A binder for this site on cytochrome b-c1 complex subunit 7, from the house dust mite Dermatophagoides pteronyssinus, has to cover a largely helical surface where aromatic and aliphatic side chains lie among acidic ones. The problem is to bury the nonpolar groups without cutting the carboxylates off from water or a polar partner. All structures and binding effects here are computational predictions, with no experimental measurement behind them.

Target sequence: MVHLTKTLRFINNPGFRKFYYGLQGYNKYGLYYDDFYDYTDPAHLEAVRRLPPDLYDQHTYRVIRASQLEITKQFLPKEQWPSYEEDMDKGRFLTPYLDEVMKEKKEKEEWVNFLSKD

Starting nanobody (VHH): EVQLLESGGGLVQPGGSLRLSCAASGFTFSDFVMSWVRQAPGKGPEWVSGIYNRSGYAYYARSVKGRFTISRDNSKNTLYLQMNSLRAEDTAVYYCARAELEEDGSGHYKVKAYRGQGTLVTVSS

In silico complex, binder last:
Amino acid sequence: MVHLTKTLRFINNPGFRKFYYGLQGYNKYGLYYDDFYDYTDPAHLEAVRRLPPDLYDQHTYRVIRASQLEITKQFLPKEQWPSYEEDMDKGRFLTPYLDEVMKEKKEKEEWVNFLSKD
Amino acid sequence: EVQLLESGGGLVQPGGSLRLSCAASGFTFSDFVMSWVRQAPGKGPEWVSGIYNRSGYAYYARSVKGRFTISRDNSKNTLYLQMNSLRAEDTAVYYCARAELEEDGSGHYKVKAYRGQGTLVTVSS
Repeated sequence: MVHLTKTLRFINNPGFRKFYYGLQGYNKYGLYYDDFYDYTDPAHLEAVRRLPPDLYDQHTYRVIRASQLEITKQFLPKEQWPSYEEDMDKGRFLTPYLDEVMKEKKEKEEWVNFLSKD
Repeated sequence: EVQLLESGGGLVQPGGSLRLSCAASGFTFSDFVMSWVRQAPGKGPEWVSGIYNRSGYAYYARSVKGRFTISRDNSKNTLYLQMNSLRAEDTAVYYCARAELEEDGSGHYKVKAYRGQGTLVTVSS
């Protein structure tokens, strides 16, 4: 893994994001971005809990396959590596559910703040 | 901390059976896919079997399919491997493993596996 992370965080250029995606290398294991969800964050855990069984099972399969590849020091055949475009599309499978959880949290906070105003 | 403790290994004759157990602690066991991995003397690690945490669906390496059965008891935080019709080539240290997918706060993405100390299975006449 190339160590360019801090510099790249300040760059929000789509072409550079695609280049950076290629440096990360997790697609060589067949993984998507959302497979790396933050399991220590309650909002992410709730979003994962809401996933349809098919999407969760597909995530689970990708995790098992990646573990097998890492253990045996192999990568998928290059023709099977997810593209940046595939990852931006299918690899954001958790995002709709996380957005829903965060929207509900914001609405709850606004209601509590409204009730506490004088 | 994550802890995985394998047990149930031993010496068995070809055609025999063993049941391996793995006690897990330090994480919410029911949230994680679990696997068995083995490493024979002088060889690299080999993935043996995996089991989904929600559906309980199981996957097997071709070399063990039909002979080994993976299972889990989420209420006891325990993973099992029932090994039947054992062969000399099944001789290995068997490890219970949990996949770890991490982003390290600096934007590095890593795939690795936590595993225990292992339990030795020897199949010999």

Residues are numbered sequentially along each chain, not by an antibody scheme. At the start, CDR2 lies against the target helix carrying Tyr56, Asp57, Thr60, Tyr61 and Ile64, while CDR1 also reaches target Tyr39. CDR3 covers the region around target Phe36 and Glu70, and framework residues meet target Ile64, Gln68 and Ile71. Each variant is made from, and compared with, the best design so far, called the parent sequence.

## Variant 1: F32Y, K110R

Pairing F32Y in CDR1 with K110R in CDR3 is predicted to weaken binding. Binder Phe32 rests against target Tyr39, whereas Tyr32 hardly reaches it, perhaps because the added hydroxyl displaces the ring. Binder residue 110 only grazes target Phe36 as either lysine or arginine. Neither mutation is kept.

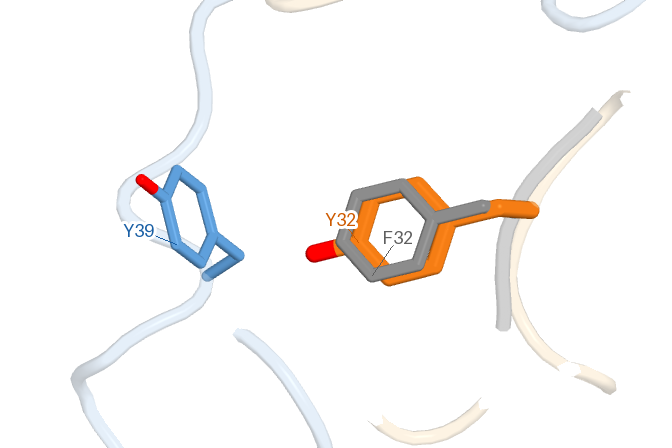
F32Y beside target Tyr39, with the old side chain in gray, the new one in orange and the target in blue. Here and below, any dashes link polar atoms that lie close in one sampled model; the description keeps to bonds found in a majority of the models.

## Variant 2: Y59V, V111R

With Y59V in CDR2 and V111R in CDR3, the design is far inferior by the score and is dropped. In the parent sequence, Tyr59 lies on target Tyr61, and Val111 fits against target Tyr29, Ala66 and Glu70. Losing a ring and crowding a compact site could both be costly, but the variant yields no reliable model of the complex to show which matters.

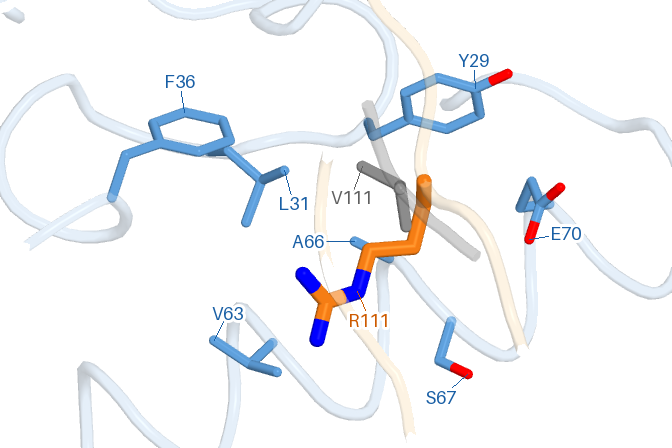
V111R among target residues including Tyr29, Ala66 and Glu70.

## Variant 3: A99V, H108R

The CDR3 mutations A99V and H108R are together expected to hurt, so the parent sequence stays. Binder Val99 settles against target Val63 and Ser67, which alanine only brushes, while position 108 has no lasting partner before or after. These contacts do not explain the loss.

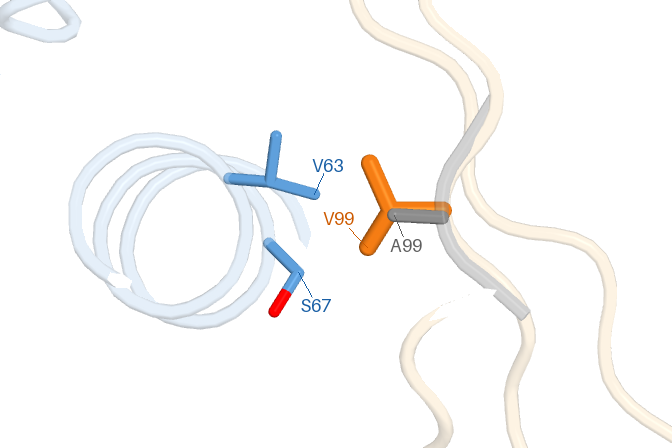
A99V next to target Val63 and Ser67.

## Variant 4: D31L

On its own, D31L in CDR1 is predicted to strengthen binding. Binder Asp31 makes only glancing contact with target Tyr56, whereas the leucine reaches target Leu45. Replacing a poorly engaged charge with a hydrophobic contact plausibly accounts for the gain in this background. D31L enters the parent sequence.

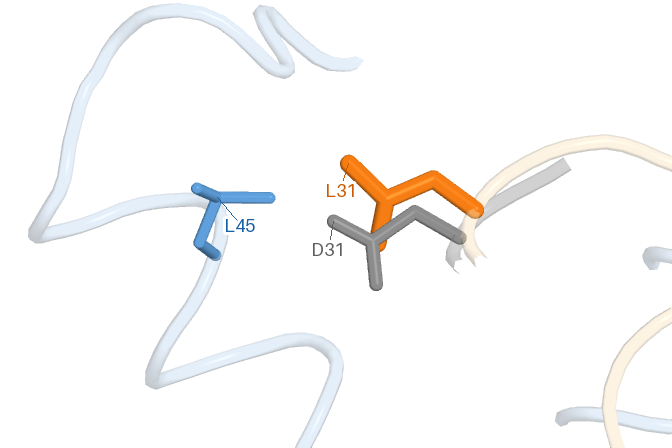
D31L with target Leu45.

## Variant 5: G105S

G105S in CDR3 leaves predicted binding about the same and is not retained. Neither glycine nor serine holds a contact with the target. Nearby, binder Glu103 meets target Leu4 and the backbone of binder Gly107 hydrogen-bonds to target Gln24, with no evident net benefit.

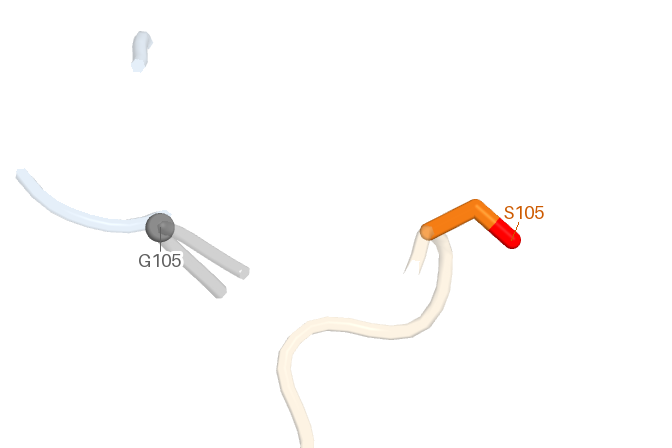
G105S, with the old binder laid onto the new pose and no target residue close enough to draw.

## Variant 6: Y59I, A99Y, L101W, A113K

Combining Y59I in CDR2 with A99Y, L101W and A113K in CDR3 is predicted to diminish binding sharply. In the parent sequence, Ala99 sits near target Val63 and Ser67, Leu101 covers target Leu31, Asp35 and Phe36, and Ala113 touches target Ile71. Enlarging all three may overfill the space, though no dependable pose emerges to confirm this or to clear Y59I. The set is discarded.

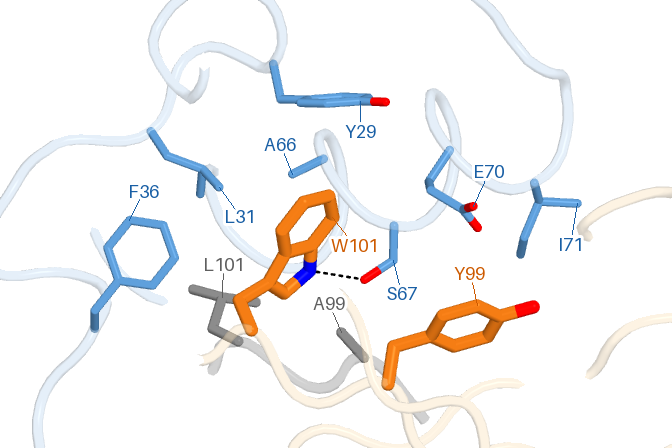
L101W and A99Y near target residues including Phe36, Ser67 and Glu70.

## Variant 7: A99V, E102Y

A99V with E102Y, both in CDR3, is superior by the score, and both are carried forward. Binder Val99 rests on target Ser67, and binder Tyr59 gains contact with target Ile64. Tyr102, like the glutamate it replaces, only skims target Phe36, but removing a negative charge near an acidic surface may be useful. Since A99V also appears in the weaker variant 3, valine alone cannot be credited.

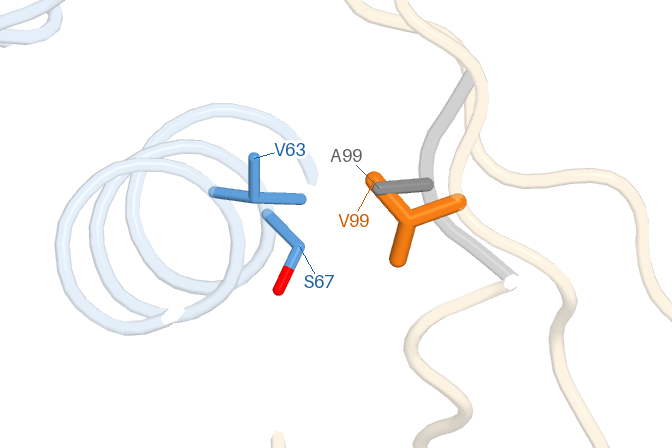
A99V facing target Val63 and Ser67.

## Variant 8: G105M, A113M

Two CDR3 methionines, G105M and A113M, are expected to neither help nor hurt. Binder Met113 keeps target Ile71 and adds Ser67, while binder Met105 scarcely meets target Met1. Framework Val37 loses its contact with target Ile71, so the new packing may simply replace old packing. The parent sequence is unchanged.

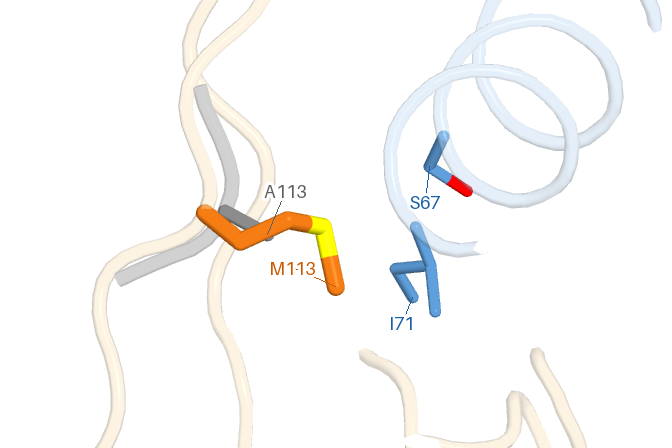
A113M beside target Ser67 and Ile71.

## Variant 9: S35N, S55K, E100F, L101W

Predicted binding holds level with S35N in CDR1, S55K in CDR2, and E100F and L101W in CDR3, and none is adopted. Binder Trp101 extends to target Tyr29, Ala66, Ser67 and Glu70 but gives up Asp35 and Val63. Binder Phe100 still lies on target Tyr39, without glutamate's hydrogen bond. Binder Asn35 reaches target Ile71, and Lys55 finds no stable partner. Gains and losses may cancel, but position 101 evidently has room for tryptophan in this setting.

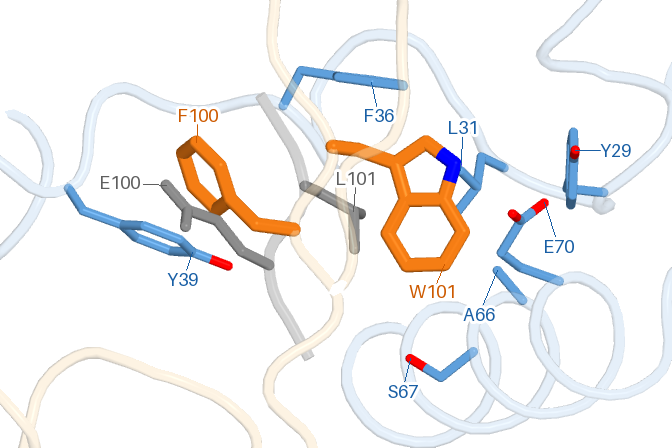
L101W and E100F with target residues including Tyr29, Phe36 and Tyr39.

## Variant 10: L31D

Returning CDR1 to aspartate with L31D makes little difference to the score. Packing against target Leu45 fades to light touches on target Tyr37, Leu45 and Tyr56. Set beside variant 4, this suggests that leucine's advantage depends on the rest of the sequence or is less secure than it first appears. The parent sequence retains Leu31.

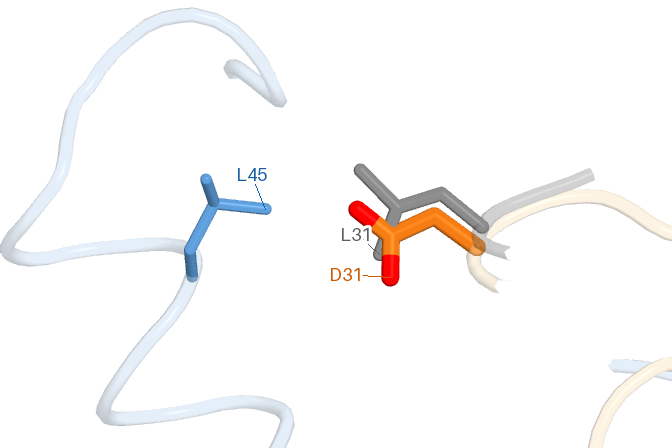
L31D near target Leu45.

## Variant 11: N53W, L101K, G107Y, A113F

N53W in CDR2, joined by L101K, G107Y and A113F in CDR3, is predicted to weaken binding greatly. The nanobody adopts a different pose. Binder Trp53 loses asparagine's hydrogen bond to target Tyr56, and binder Lys101 leaves the largely nonpolar patch around target Phe36, a likely poor home for its charge. Binder Tyr107 occupies that patch, while binder Phe113 ends up at target Leu4, Phe10 and Phe16. The new contacts apparently cannot replace the original arrangement, and the variant is dropped.

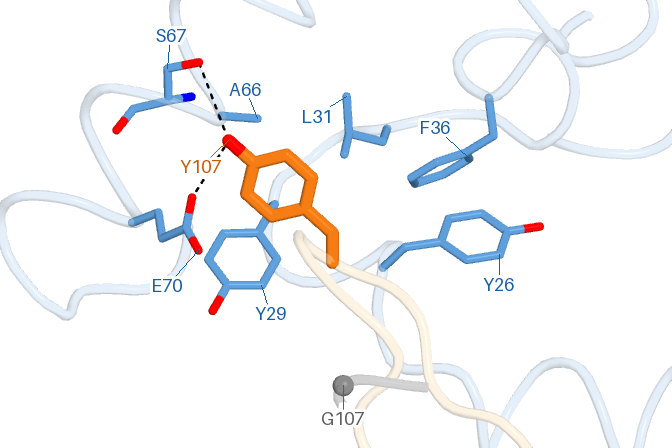
G107Y near target Tyr29, Phe36, Ser67 and Glu70, with the old binder laid onto the new pose.

## Variant 12: Y52S, Y57R, E103R, K110R

Together, Y52S and Y57R in CDR2 and E103R and K110R in CDR3 are predicted to boost binding. Binder Ser52 keeps only target Thr60 from the tyrosine's broad footprint. Binder Arg57 forms a salt bridge with target Asp57, where Tyr57 had no steady contact, and binder Ser55 hydrogen-bonds to the same aspartate. The CDR3 arginines make little or no contact, although E103R may improve the overall charge match. All four pass into the parent sequence, their separate contributions unresolved.

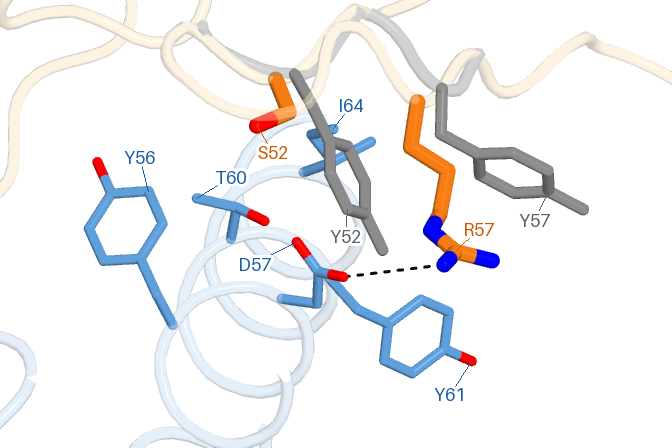
Y52S and Y57R alongside target Tyr56, Asp57, Thr60, Tyr61 and Ile64.

## Variant 13: S52K, Y109R

The variant carrying S52K in CDR2 and Y109R in CDR3 is comparable by the score and is not kept. Binder Lys52 forms its own salt bridge with target Asp57. Binder Arg109 stays against target Tyr26 and Phe36, as a flat guanidinium group can, and hydrogen-bonds to the backbone of target Tyr33. Binder Pro45, Trp47 and Asn53 each lose some packing, which may offset these additions.

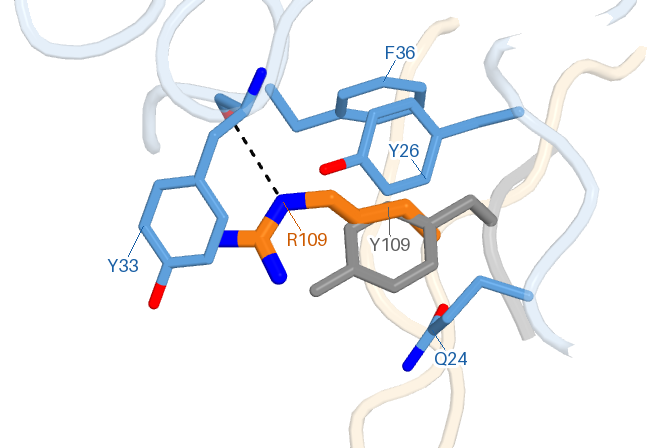
Y109R among target Gln24, Tyr26, Tyr33 and Phe36.

## Variant 14: L31W, R57Y

No appreciable change in binding is expected from L31W in CDR1 with R57Y in CDR2, so the parent sequence stands. Binder Trp31 spans target Tyr39 and Leu45, while binder Tyr57 leans on target Asp57 in place of the salt bridge. Either the larger residue at 31 compensates, or the salt bridge contributes little by itself.

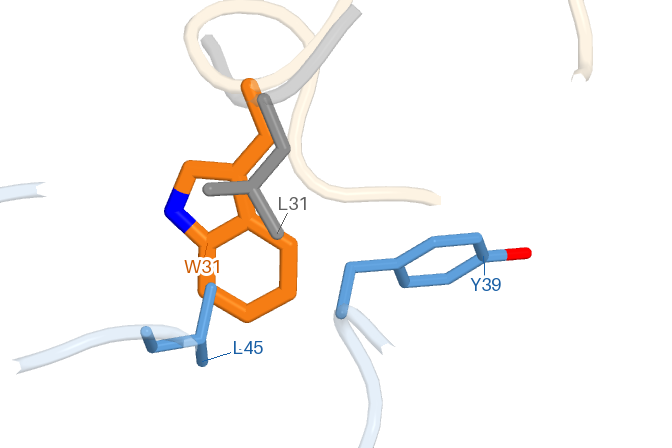
L31W with target Tyr39 and Leu45.

## Variant 15: L31T, S52Y, V111R, A113I

Introducing L31T in CDR1, S52Y in CDR2, and V111R and A113I in CDR3 is expected to hurt. Binder Arg111 makes a salt bridge with target Glu70, binder Ile113 contacts target Glu70 and Ile71, and binder Tyr52 regains its broad footprint. However, binder Thr31 lets go of target Leu45, and the hydrogen bonds from binder Arg54 and Ser55 to the target's Val48 backbone and Asp57 disappear. These losses may outweigh the new ion pair. The mutations are set aside.

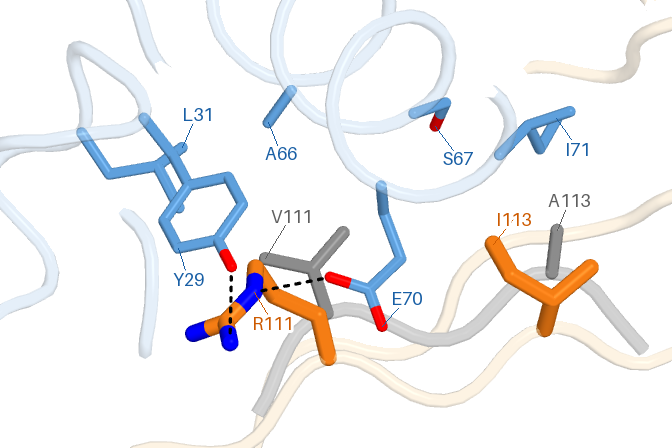
V111R and A113I near target residues including Tyr29, Glu70 and Ile71.

## What the predictions favor

The best design overall is variant 12, far superior to the start by the score and modelled with a confident interface. It carries D31L, Y52S, Y57R, A99V, E102Y, E103R and K110R.

Final sequence: EVQLLESGGGLVQPGGSLRLSCAASGFTFSLFVMSWVRQAPGKGPEWVSGISNRSGRAYYARSVKGRFTISRDNSKNTLYLQMNSLRAEDTAVYYCARVELYRDGSGHYRVKAYRGQGTLVTVSS

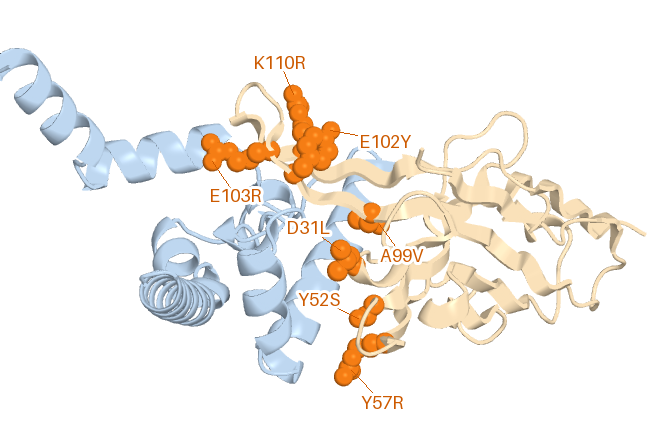
The final complex, with the target in pale blue, the binder in pale orange and side chains that differ from the start as orange spheres.

The predictions favor a nonpolar core of moderate bulk. Binder Val33, Val37, Pro45, Trp47, Val99, Val111 and Ala113 line the target helix from Thr60 to Ile71, while binder Leu101 and Tyr109 cover the patch around target Phe36. Binder Phe32 and Tyr59 supply rings against target Tyr39 and Tyr61. Every variant replacing either ranks lower, though always with other mutations present. A hydrophobic residue at binder position 31 suits target Leu45, but its benefit varies with the background.

Around this core, the favored contacts are polar: binder Asn53 to target Tyr56, Arg54 to the target Val48 backbone, and Glu100 to target Tyr39. Near target Asp57, the best design combines a small Ser52 with Ser55 and Arg57, although alternatives at 52 and 57 rank similarly.

The predictions argue against enlarging several target-facing CDR3 residues at once, and against combinations that put a long, charged side chain at binder position 101, 111 or 113. Added contacts often bring no predicted gain when existing ones are lost along the way.